# Interface mutations in a nanobody designed against a ParB-like nuclease family protein

## The starting design

The starting design was a 121-residue nanobody (VHH) modelled against a loop-rich surface of a ParB-like nuclease family protein from Pseudomonadota. All structures and changes in binding were computed, not measured.

Target sequence: MNLRPQYHLRPSPQGLLAWDVRKLIALAAQQQVQPRWIALSEIAELDQRYWFSEPGDEPTPRAIAEHLKLVEAADTAYPILLDAEGRLMDGMHRAVKRLAQGHTDIWALQLHSTPAPDFVDADPENLPYDD

Starting nanobody: QWQLVESGGGLVQAGGSLRLSCTASGFTIRNLVLGWYRQTAGNEREWVALISELGEQYYADSVKGRFTISRDNAKNTVYLQMNSLKPEDTAVYYCTALNINSHGKRGRQYWGQGTPVTVSS

The two are predicted to dock like this:
């Protein structure tokens, strides 16, 4: 079962925006972005309620175990992805893994420019997914 | 079990005002993106306003300057203050909640049952 988001989503003046994460990774390669170590303290989303916000999505031991499986499977050799302003676009389980291991930094790719979204005014349930 | 329940709709004359409320039960709105969409008969829902988990407000061009979205996390409620109403604002208004940080492959959007608003000319 693939529990990793395929799209990064944001609210905006054009409604809900969506970026296909695979296209963002390809764009970083095309821009020749070099990964760099950043401090985990720079990732503001680690200190926000990132998960456990949906109806029925409570931080039960079962739900936490599901996230632990994803954290354990995460490969931190692959950098997290940040937009041009430093906001996280992909890699929260990798960030949590580094933090849980007692590290203070993480391997990151920061895009030089944040591209136009693949979709505007998106309905997440109607986006094209690779199932 | 969860619900999003809209209230505050009704009949109003053009130029008037209404305040819509949407109260969540069975979950907290504190960390969700919340919004209002509207739908007229025979058309797809269109977004009206969104408010992020951090309180950033966004509006469709057709309502900007006339509508204000707000949230009260302590009351588990999102509001839409609608001023200077026009007949073209007539629609069923739906409250929505969205988790943009889902751990699943697909994002999720949750809807209320809707509250009708009629603006007479």
């Amino acid at each position: 079962m693939n529990l990793r988001p395929q799209y990064h989503l944001r609210p905006s003046p054009q409604g809900l925006l969506a970026w296909d994460v695979r296209k963002l990774i390809a764009l970083a390669a095309q821009q020749q972005v070099q990964p760099r170590w950043i401090a985990l303290s720079e990732i503001a989303e680690l200190d926000q309620r990132y998960w456990f916000s949906e109806p029925g999505d409570e931080p039960t031991p079962r739900a936490i175990a599901e996230h632990l499986k994803l954290v354990e499977a995460a490969d931190t050799a692959y950098p997290i992805l940040l937009d041009a302003e430093g906001r996280l676009m992909d890699g929260m389980h990798r960030a949590v893994k580094r933090l849980a291991q007692g590290h203070t930094d993480i391997w990151a790719l920061q895009l030089h420019s944040t591209p136009a979204p693949d979709f505007v005014d998106a309905d997440p349930e109607n986006l094209p997914y690779d199932d | 079990q969860w619900q999003l329940v809209e209230s505050g709709g009704g009949l109003v004359q053009a130029g008037g005002s209404l305040r819509l409320s949407c109260t969540a039960s069975g979950f907290t709105i504190r960390n969700l993106v919340l919004g209002w969409y509207r739908q007229t008969a025979g058309n797809e829902r269109e977004w009206v306003a969104l408010i992020s988990e951090l309180g950033e407000q966004y509006y469709a061009d057709s309502v900007k300057g006339r509508f204000t979205i707000s949230r009260d996390n302590a009351k588990n409620t999102v509001y839409l203050q609608m001023n200077s109403l026009k007949p073209e604002d007539t629609a069923v208004y739906y409250c929505t909640a969205l988790n943009i940080n889902s751990h699943g492959k697909r994002g999720r959007q949750y809807w209320g049952q809707g509250t009708p608003v009629t603006v007479s000319s």

Numbering is sequential along each chain and follows no antibody scheme. Binder Val33, Trp47, Leu50 and Tyr58 covered the target stretch from Pro11 to Gly15, while binder Trp2, Phe27 and Tyr110 surrounded target Pro55. In the binder's CDR3 loop, Leu98 and Ile100 rested on target Leu16 and Leu9, respectively, and Asn99 and Tyr110 hydrogen-bonded to target Glu54. Each candidate was made from, and compared with, the best design so far, called the parent.

## CDR3 and CDR1 around target Leu9, Leu16 and Tyr50

Candidate 1 combined N31D in CDR1 with L98D and N101F in CDR3, and computed binding went down sharply. The original residues had contacted target Arg49, Leu16 and Tyr50, respectively, but the mutant could not be placed reliably. Burying a carboxylate against target Leu16 was a plausible cost, although the three effects could not be separated.

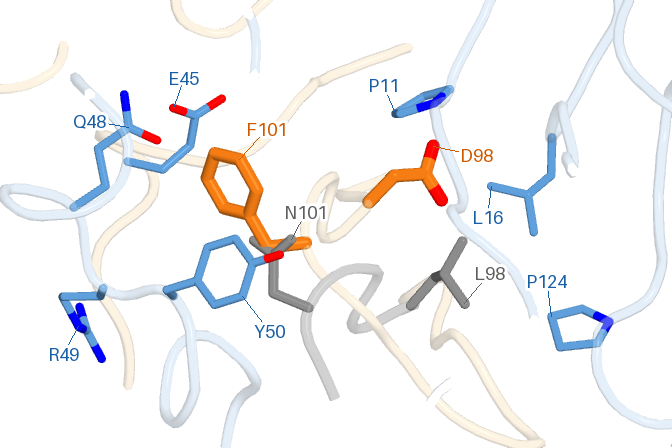
N101F and L98D near target Leu16, Arg49, Tyr50 and Pro124, with old side chains in gray, new ones in orange and target residues in blue. These views use one predicted model apiece and draw its polar contacts as dashes; a bond that most other predictions lack is treated as absent in the text.

Candidate 2 carried I100V in CDR3, and its predicted affinity was much higher. Valine, one carbon smaller than isoleucine, kept the contact with target Leu9 and added one with target Arg10. Binder Glu53 and Lys105 gained salt bridges to target Arg10 and Asp57, respectively, and binder His103 hydrogen-bonded to target Tyr50. The smaller side chain may have let the loops settle more favorably. This candidate became the parent.

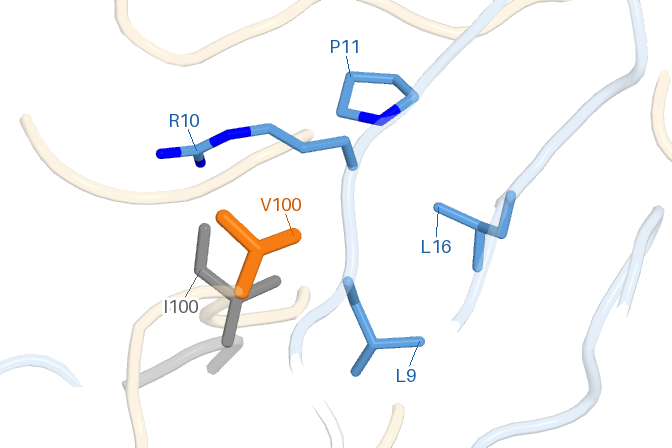
I100V with target Leu9, Arg10, Pro11 and Leu16.

Candidate 3, K105R in CDR3, left computed binding essentially unchanged. Either positive side chain paired with target Asp57. Binder Val100 gained a backbone hydrogen bond to target Leu9 but left target Arg10, and binder Ser102 lost its bond to target Glu54. The parent was retained.

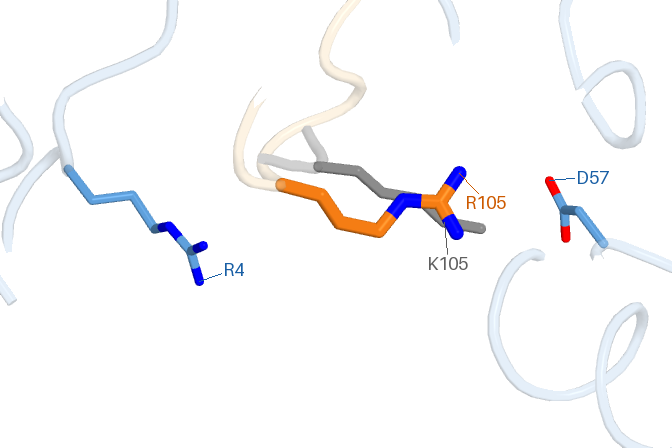
K105R with target Arg4 and Asp57.

Candidate 4 introduced L98Y in CDR3 and was far inferior by the score. Tyrosine preserved the contact with target Leu16 and reached target Pro124, and hydrogen bonds appeared elsewhere to target Leu9 and Tyr50. However, binder Glu53 and Val100 both lost hold of target Arg10, as did binder Ser102 of target Glu54. The bulky ring may have displaced its neighbors, and leucine was kept.

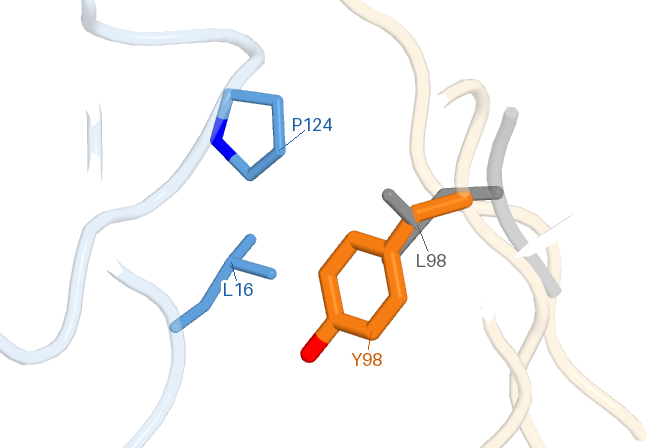
L98Y with target Leu16 and Pro124.

Candidate 5 joined L32Y in CDR1 to N101Q and Y110K in CDR3, giving much lower predicted affinity. In the parent, Leu32 lay against target Ser53, Asn101 against target Tyr50, and Tyr110 against target Glu54 and Pro55. The mutant had no dependable pose and was discarded. Losing the ring and hydrogen-bonding hydroxyl of binder Tyr110 may have contributed, but this was not tested alone.

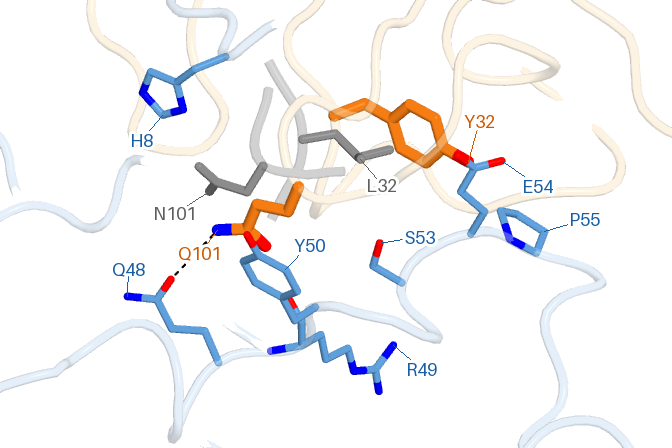
N101Q and L32Y near target Tyr50, Ser53, Glu54 and Pro55.

## CDR3 near target Tyr129 and Glu54, and CDR2 at the proline stretch

Candidate 6 carried G107A in CDR3, and computed binding went up. The backbone hydrogen bond to target Tyr129 persisted, and the new methyl group met the nonpolar ring of target Pro124. Binder Leu98 and Val100 added contacts with target Leu9, and binder Ser102 switched its hydrogen bond from target Glu54 to the target Tyr7 backbone, although binder His103 lost its bond to target Tyr50. Extra packing or a stiffer loop could explain the gain. This became the parent.

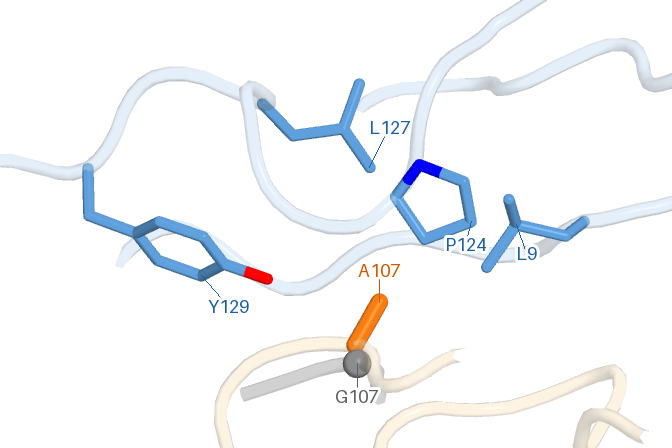
G107A with target Leu9, Pro124, Leu127 and Tyr129.

Candidate 7, S102P in CDR3, was about level with the parent by the score and was not kept. Proline, which has neither a hydroxyl nor a backbone NH, gave up serine's hydrogen bonds to target Tyr7 and only grazed the target. Its rigidity may have offset that loss.

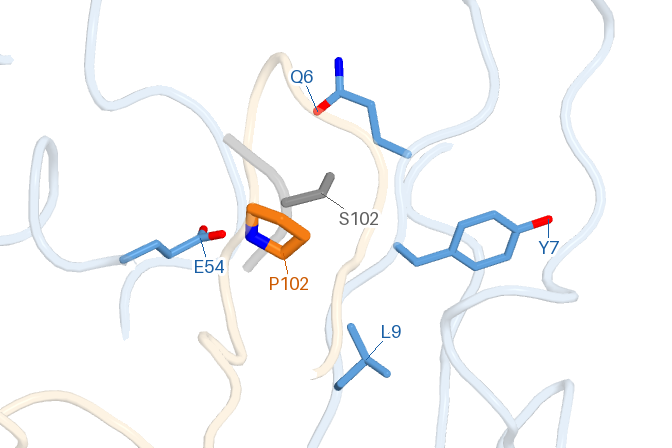
S102P with target Gln6, Tyr7, Leu9 and Glu54.

Candidate 8 introduced Y58F in CDR2, with no appreciable change in predicted affinity. Both rings lay along target Pro11, Ser12 and Pro13, suggesting that the hydroxyl contributed little. Tyrosine stayed.

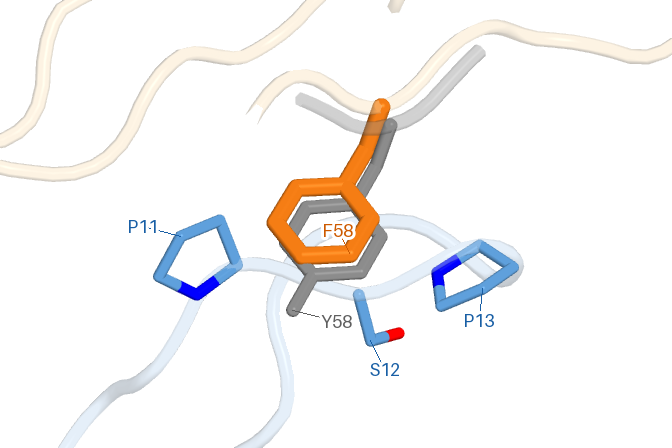
Y58F with target Pro11, Ser12 and Pro13.

Candidate 9 combined R30G in CDR1 with G104R and R108K in CDR3 and was superior by the score. Binder position 30 had no stable target contact before or after. Binder Gly104 had only skimmed target Arg4 and Gln6, whereas Arg104 formed a salt bridge with target Glu54. Binder Lys108 lost arginine's bridge to target Glu125. Binder Leu98, Ser102 and His103 gained contacts with target Pro124, Glu54 and His67, respectively, while hydrogen bonds to target Ser53, Leu9 and Tyr7 were lost. The new charge pair was a plausible contributor, though never isolated. All three mutations passed into the new parent.

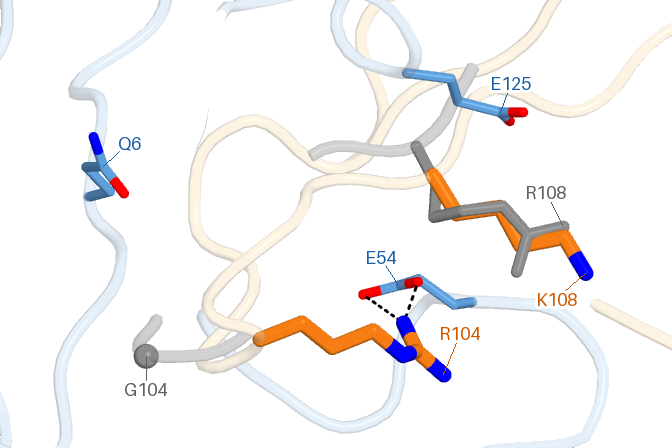
G104R and R108K with target Gln6, Glu54 and Glu125.

Candidate 10 repeated Y58F on this parent, and computed binding held steady. The ring's contacts with target Pro11 to Pro13 were unaltered. Binder His103 and Lys105 gained contacts at the target's N-terminus without evident benefit, and the mutation was not adopted.

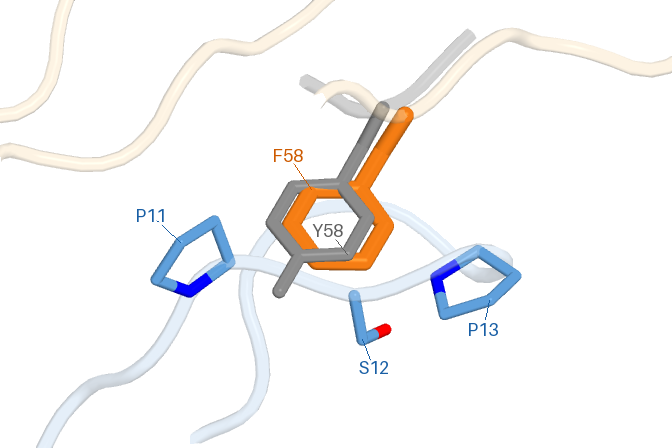
Y58F beside target Pro11, Ser12 and Pro13.

Candidate 11 carried L98V, S102P and K105R in CDR3, and its predicted affinity was comparable to the parent's. The shorter binder Val98 kept target Leu16 but no longer reached target Leu9 or Pro124. Binder Pro102 traded a hydrogen bond to target Glu54 for packing against target His8, Val21 and Met89, and binder Arg105 lost lysine's bonds to target Gln6 and Asp130. At target Glu54, a hydrogen bond from binder His103 replaced the salt bridge from binder Arg104. Gains and losses apparently balanced, and the parent stood.

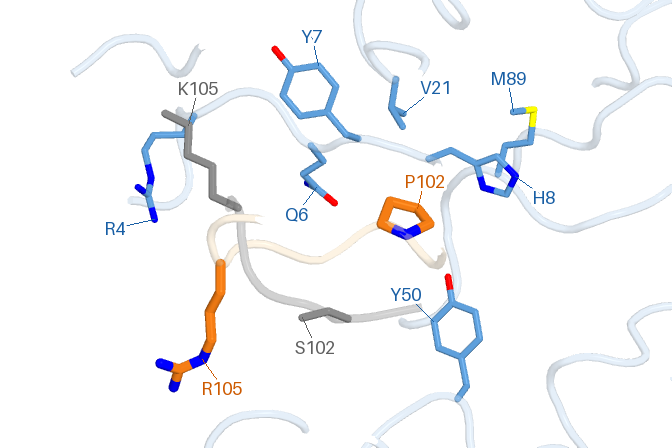
K105R and S102P near target Arg4, Gln6, His8, Val21 and Met89.

## CDR1 and CDR3 along the target loop from Arg49 to Glu58

Candidate 12, T28D in CDR1, was roughly equivalent by the score and was not retained. A hydrogen bond to target Arg49 became a salt bridge. The cost of stripping water from the charges may have cancelled their attraction.

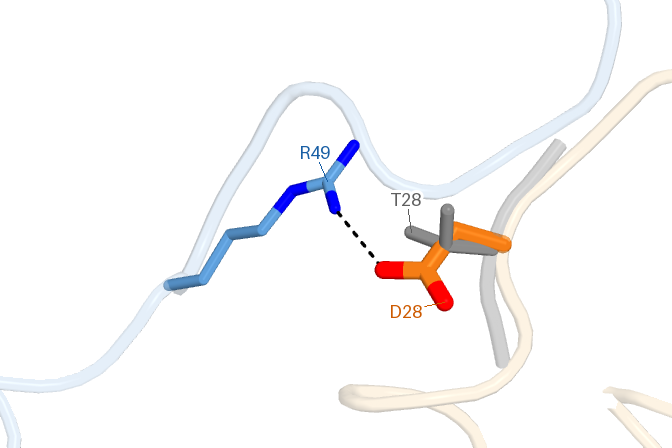
T28D with target Arg49.

Candidate 13 combined N99R, N101S and A107D in CDR3, and computed binding went down steeply. Binder Arg99 formed a salt bridge with target Glu54, where asparagine had hydrogen-bonded, and binder Ser101 still touched target Tyr50. Binder Asp107, however, replaced a lightly contacting alanine with a negative charge close to target Glu54. The pose shifted, and despite new contacts with target Tyr7 and Leu9, binder Ser102 and Arg104 lost target Glu54 and binder His103 left target His67. Charge repulsion was a reasonable but unisolated explanation. The candidate was dropped.

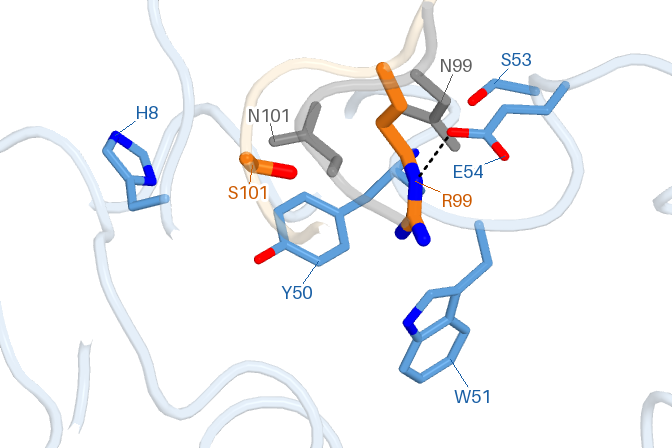
N99R and N101S near target Tyr50, Trp51, Ser53 and Glu54.

Candidate 14 introduced G26Q in CDR1, and predicted affinity stayed about the same. Glycine had only brushed target Glu58, and glutamine found no lasting partner, consistent with a peripheral position. The parent was kept.

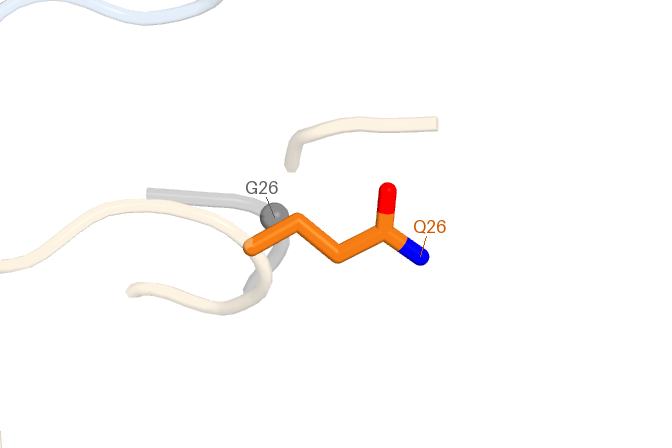
G26Q, with no target residue close enough to be drawn.

## CDR2 at target Pro11 and Leu16, with the neighboring loops

Candidate 15 joined L50I and S52L in CDR2 to S102L in CDR3 and was greatly inferior by the score. Binder Leu50 had nestled against target Pro11, Gly15 and Leu16, with binder Ser52 just reaching target Pro11 and binder Ser102 bonded to target Glu54. No reliable complex was obtained, and the parent remained. Because proline had been tolerated at binder position 102, added bulk or altered CDR2 packing seemed likelier causes than the lost hydrogen bond alone.

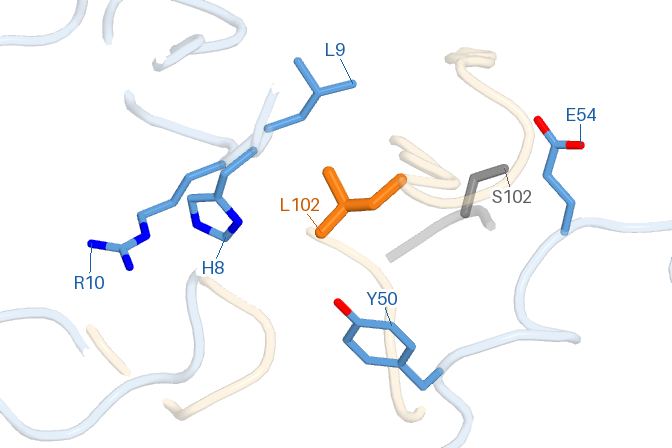
S102L with target His8, Leu9, Arg10, Tyr50 and Glu54.

Candidate 16 carried T28S, L50V and R104D, one in each CDR, and predicted affinity was far lower. Its placement was uncertain, and it was set aside. Serine could in principle have kept threonine's hydrogen bond to target Arg49. Valine, though, shortened the side chain facing target Pro11 and Leu16, and aspartate reversed the charge paired with target Glu54. Either could have been costly.

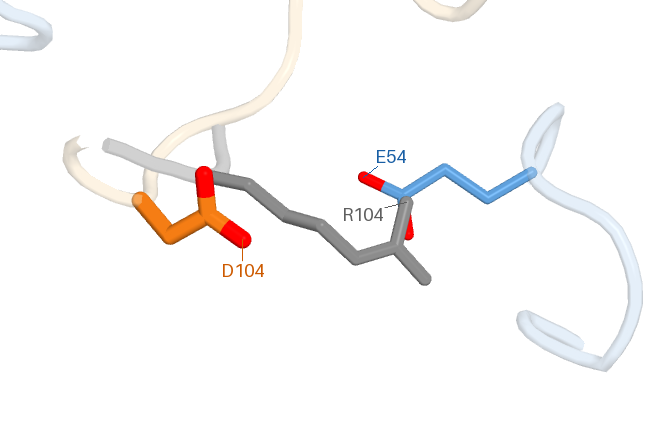
R104D with target Glu54.

Candidate 17 combined L50F in CDR2 with L98D and K108N in CDR3, and computed binding went down markedly. No trustworthy pose emerged, so the parent stayed. Binder Lys108 had made only glancing contact with target Glu125, whereas both leucines had rested on target Leu16. Crowding by phenylalanine or burial of aspartate, as in candidate 1, could account for the loss.

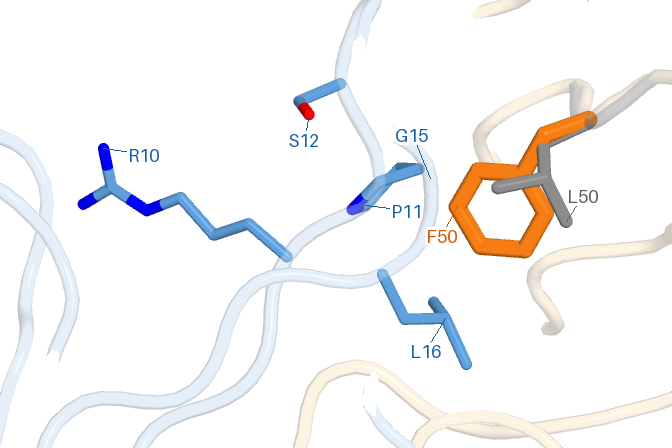
L50F laid onto the parent's pose, with target Arg10, Pro11, Ser12, Gly15 and Leu16.

## The complete interface

The best design overall was candidate 9, which differed from the start by R30G, I100V, G104R, G107A and R108K. Its predicted affinity was much higher than that of the starting design, and its interface was modelled with confidence.

Final nanobody: QWQLVESGGGLVQAGGSLRLSCTASGFTIGNLVLGWYRQTAGNEREWVALISELGEQYYADSVKGRFTISRDNAKNTVYLQMNSLKPEDTAVYYCTALNVNSHRKRAKQYWGQGTPVTVSS

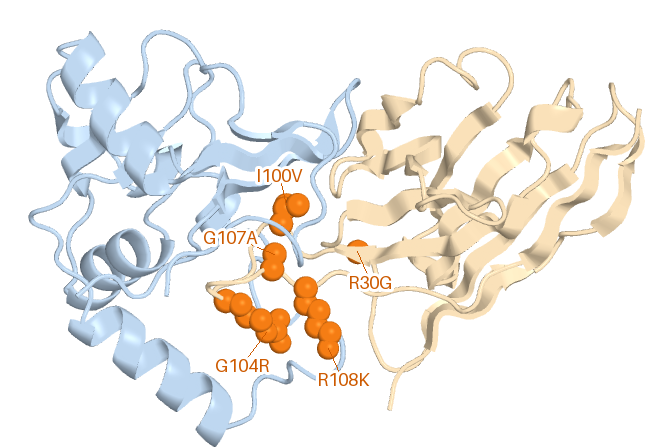
The whole final complex, with the target in pale blue, the binder in pale orange and side chains that differ from the start as orange spheres.

The predictions favored compact nonpolar side chains against target Leu9, Pro11 and Leu16: leucine at binder positions 50 and 98, and valine over isoleucine at 100. Alanine was preferred to glycine at binder position 107, although its contacts were faint in the final model. Aromatic rings covered target prolines, with binder Trp47 and either tyrosine or phenylalanine at 58 on target Pro13, and binder Trp2, Phe27 and Tyr110 on target Pro55. Of these aromatic positions, only 58 was varied alone. Target Glu54 was the polar center, met by hydrogen-bond donors at binder positions 99, 102 and 110 and a positive charge at 104. Binder positions 26, 28, 102 and 105 tolerated the single mutations tried.

The predictions most clearly disfavored a bulky tyrosine at binder position 98. On the weaker evidence of combined mutations, they also argued against acidic residues at binder positions 98, 104 and 107, and against replacing binder Leu50 or Tyr110.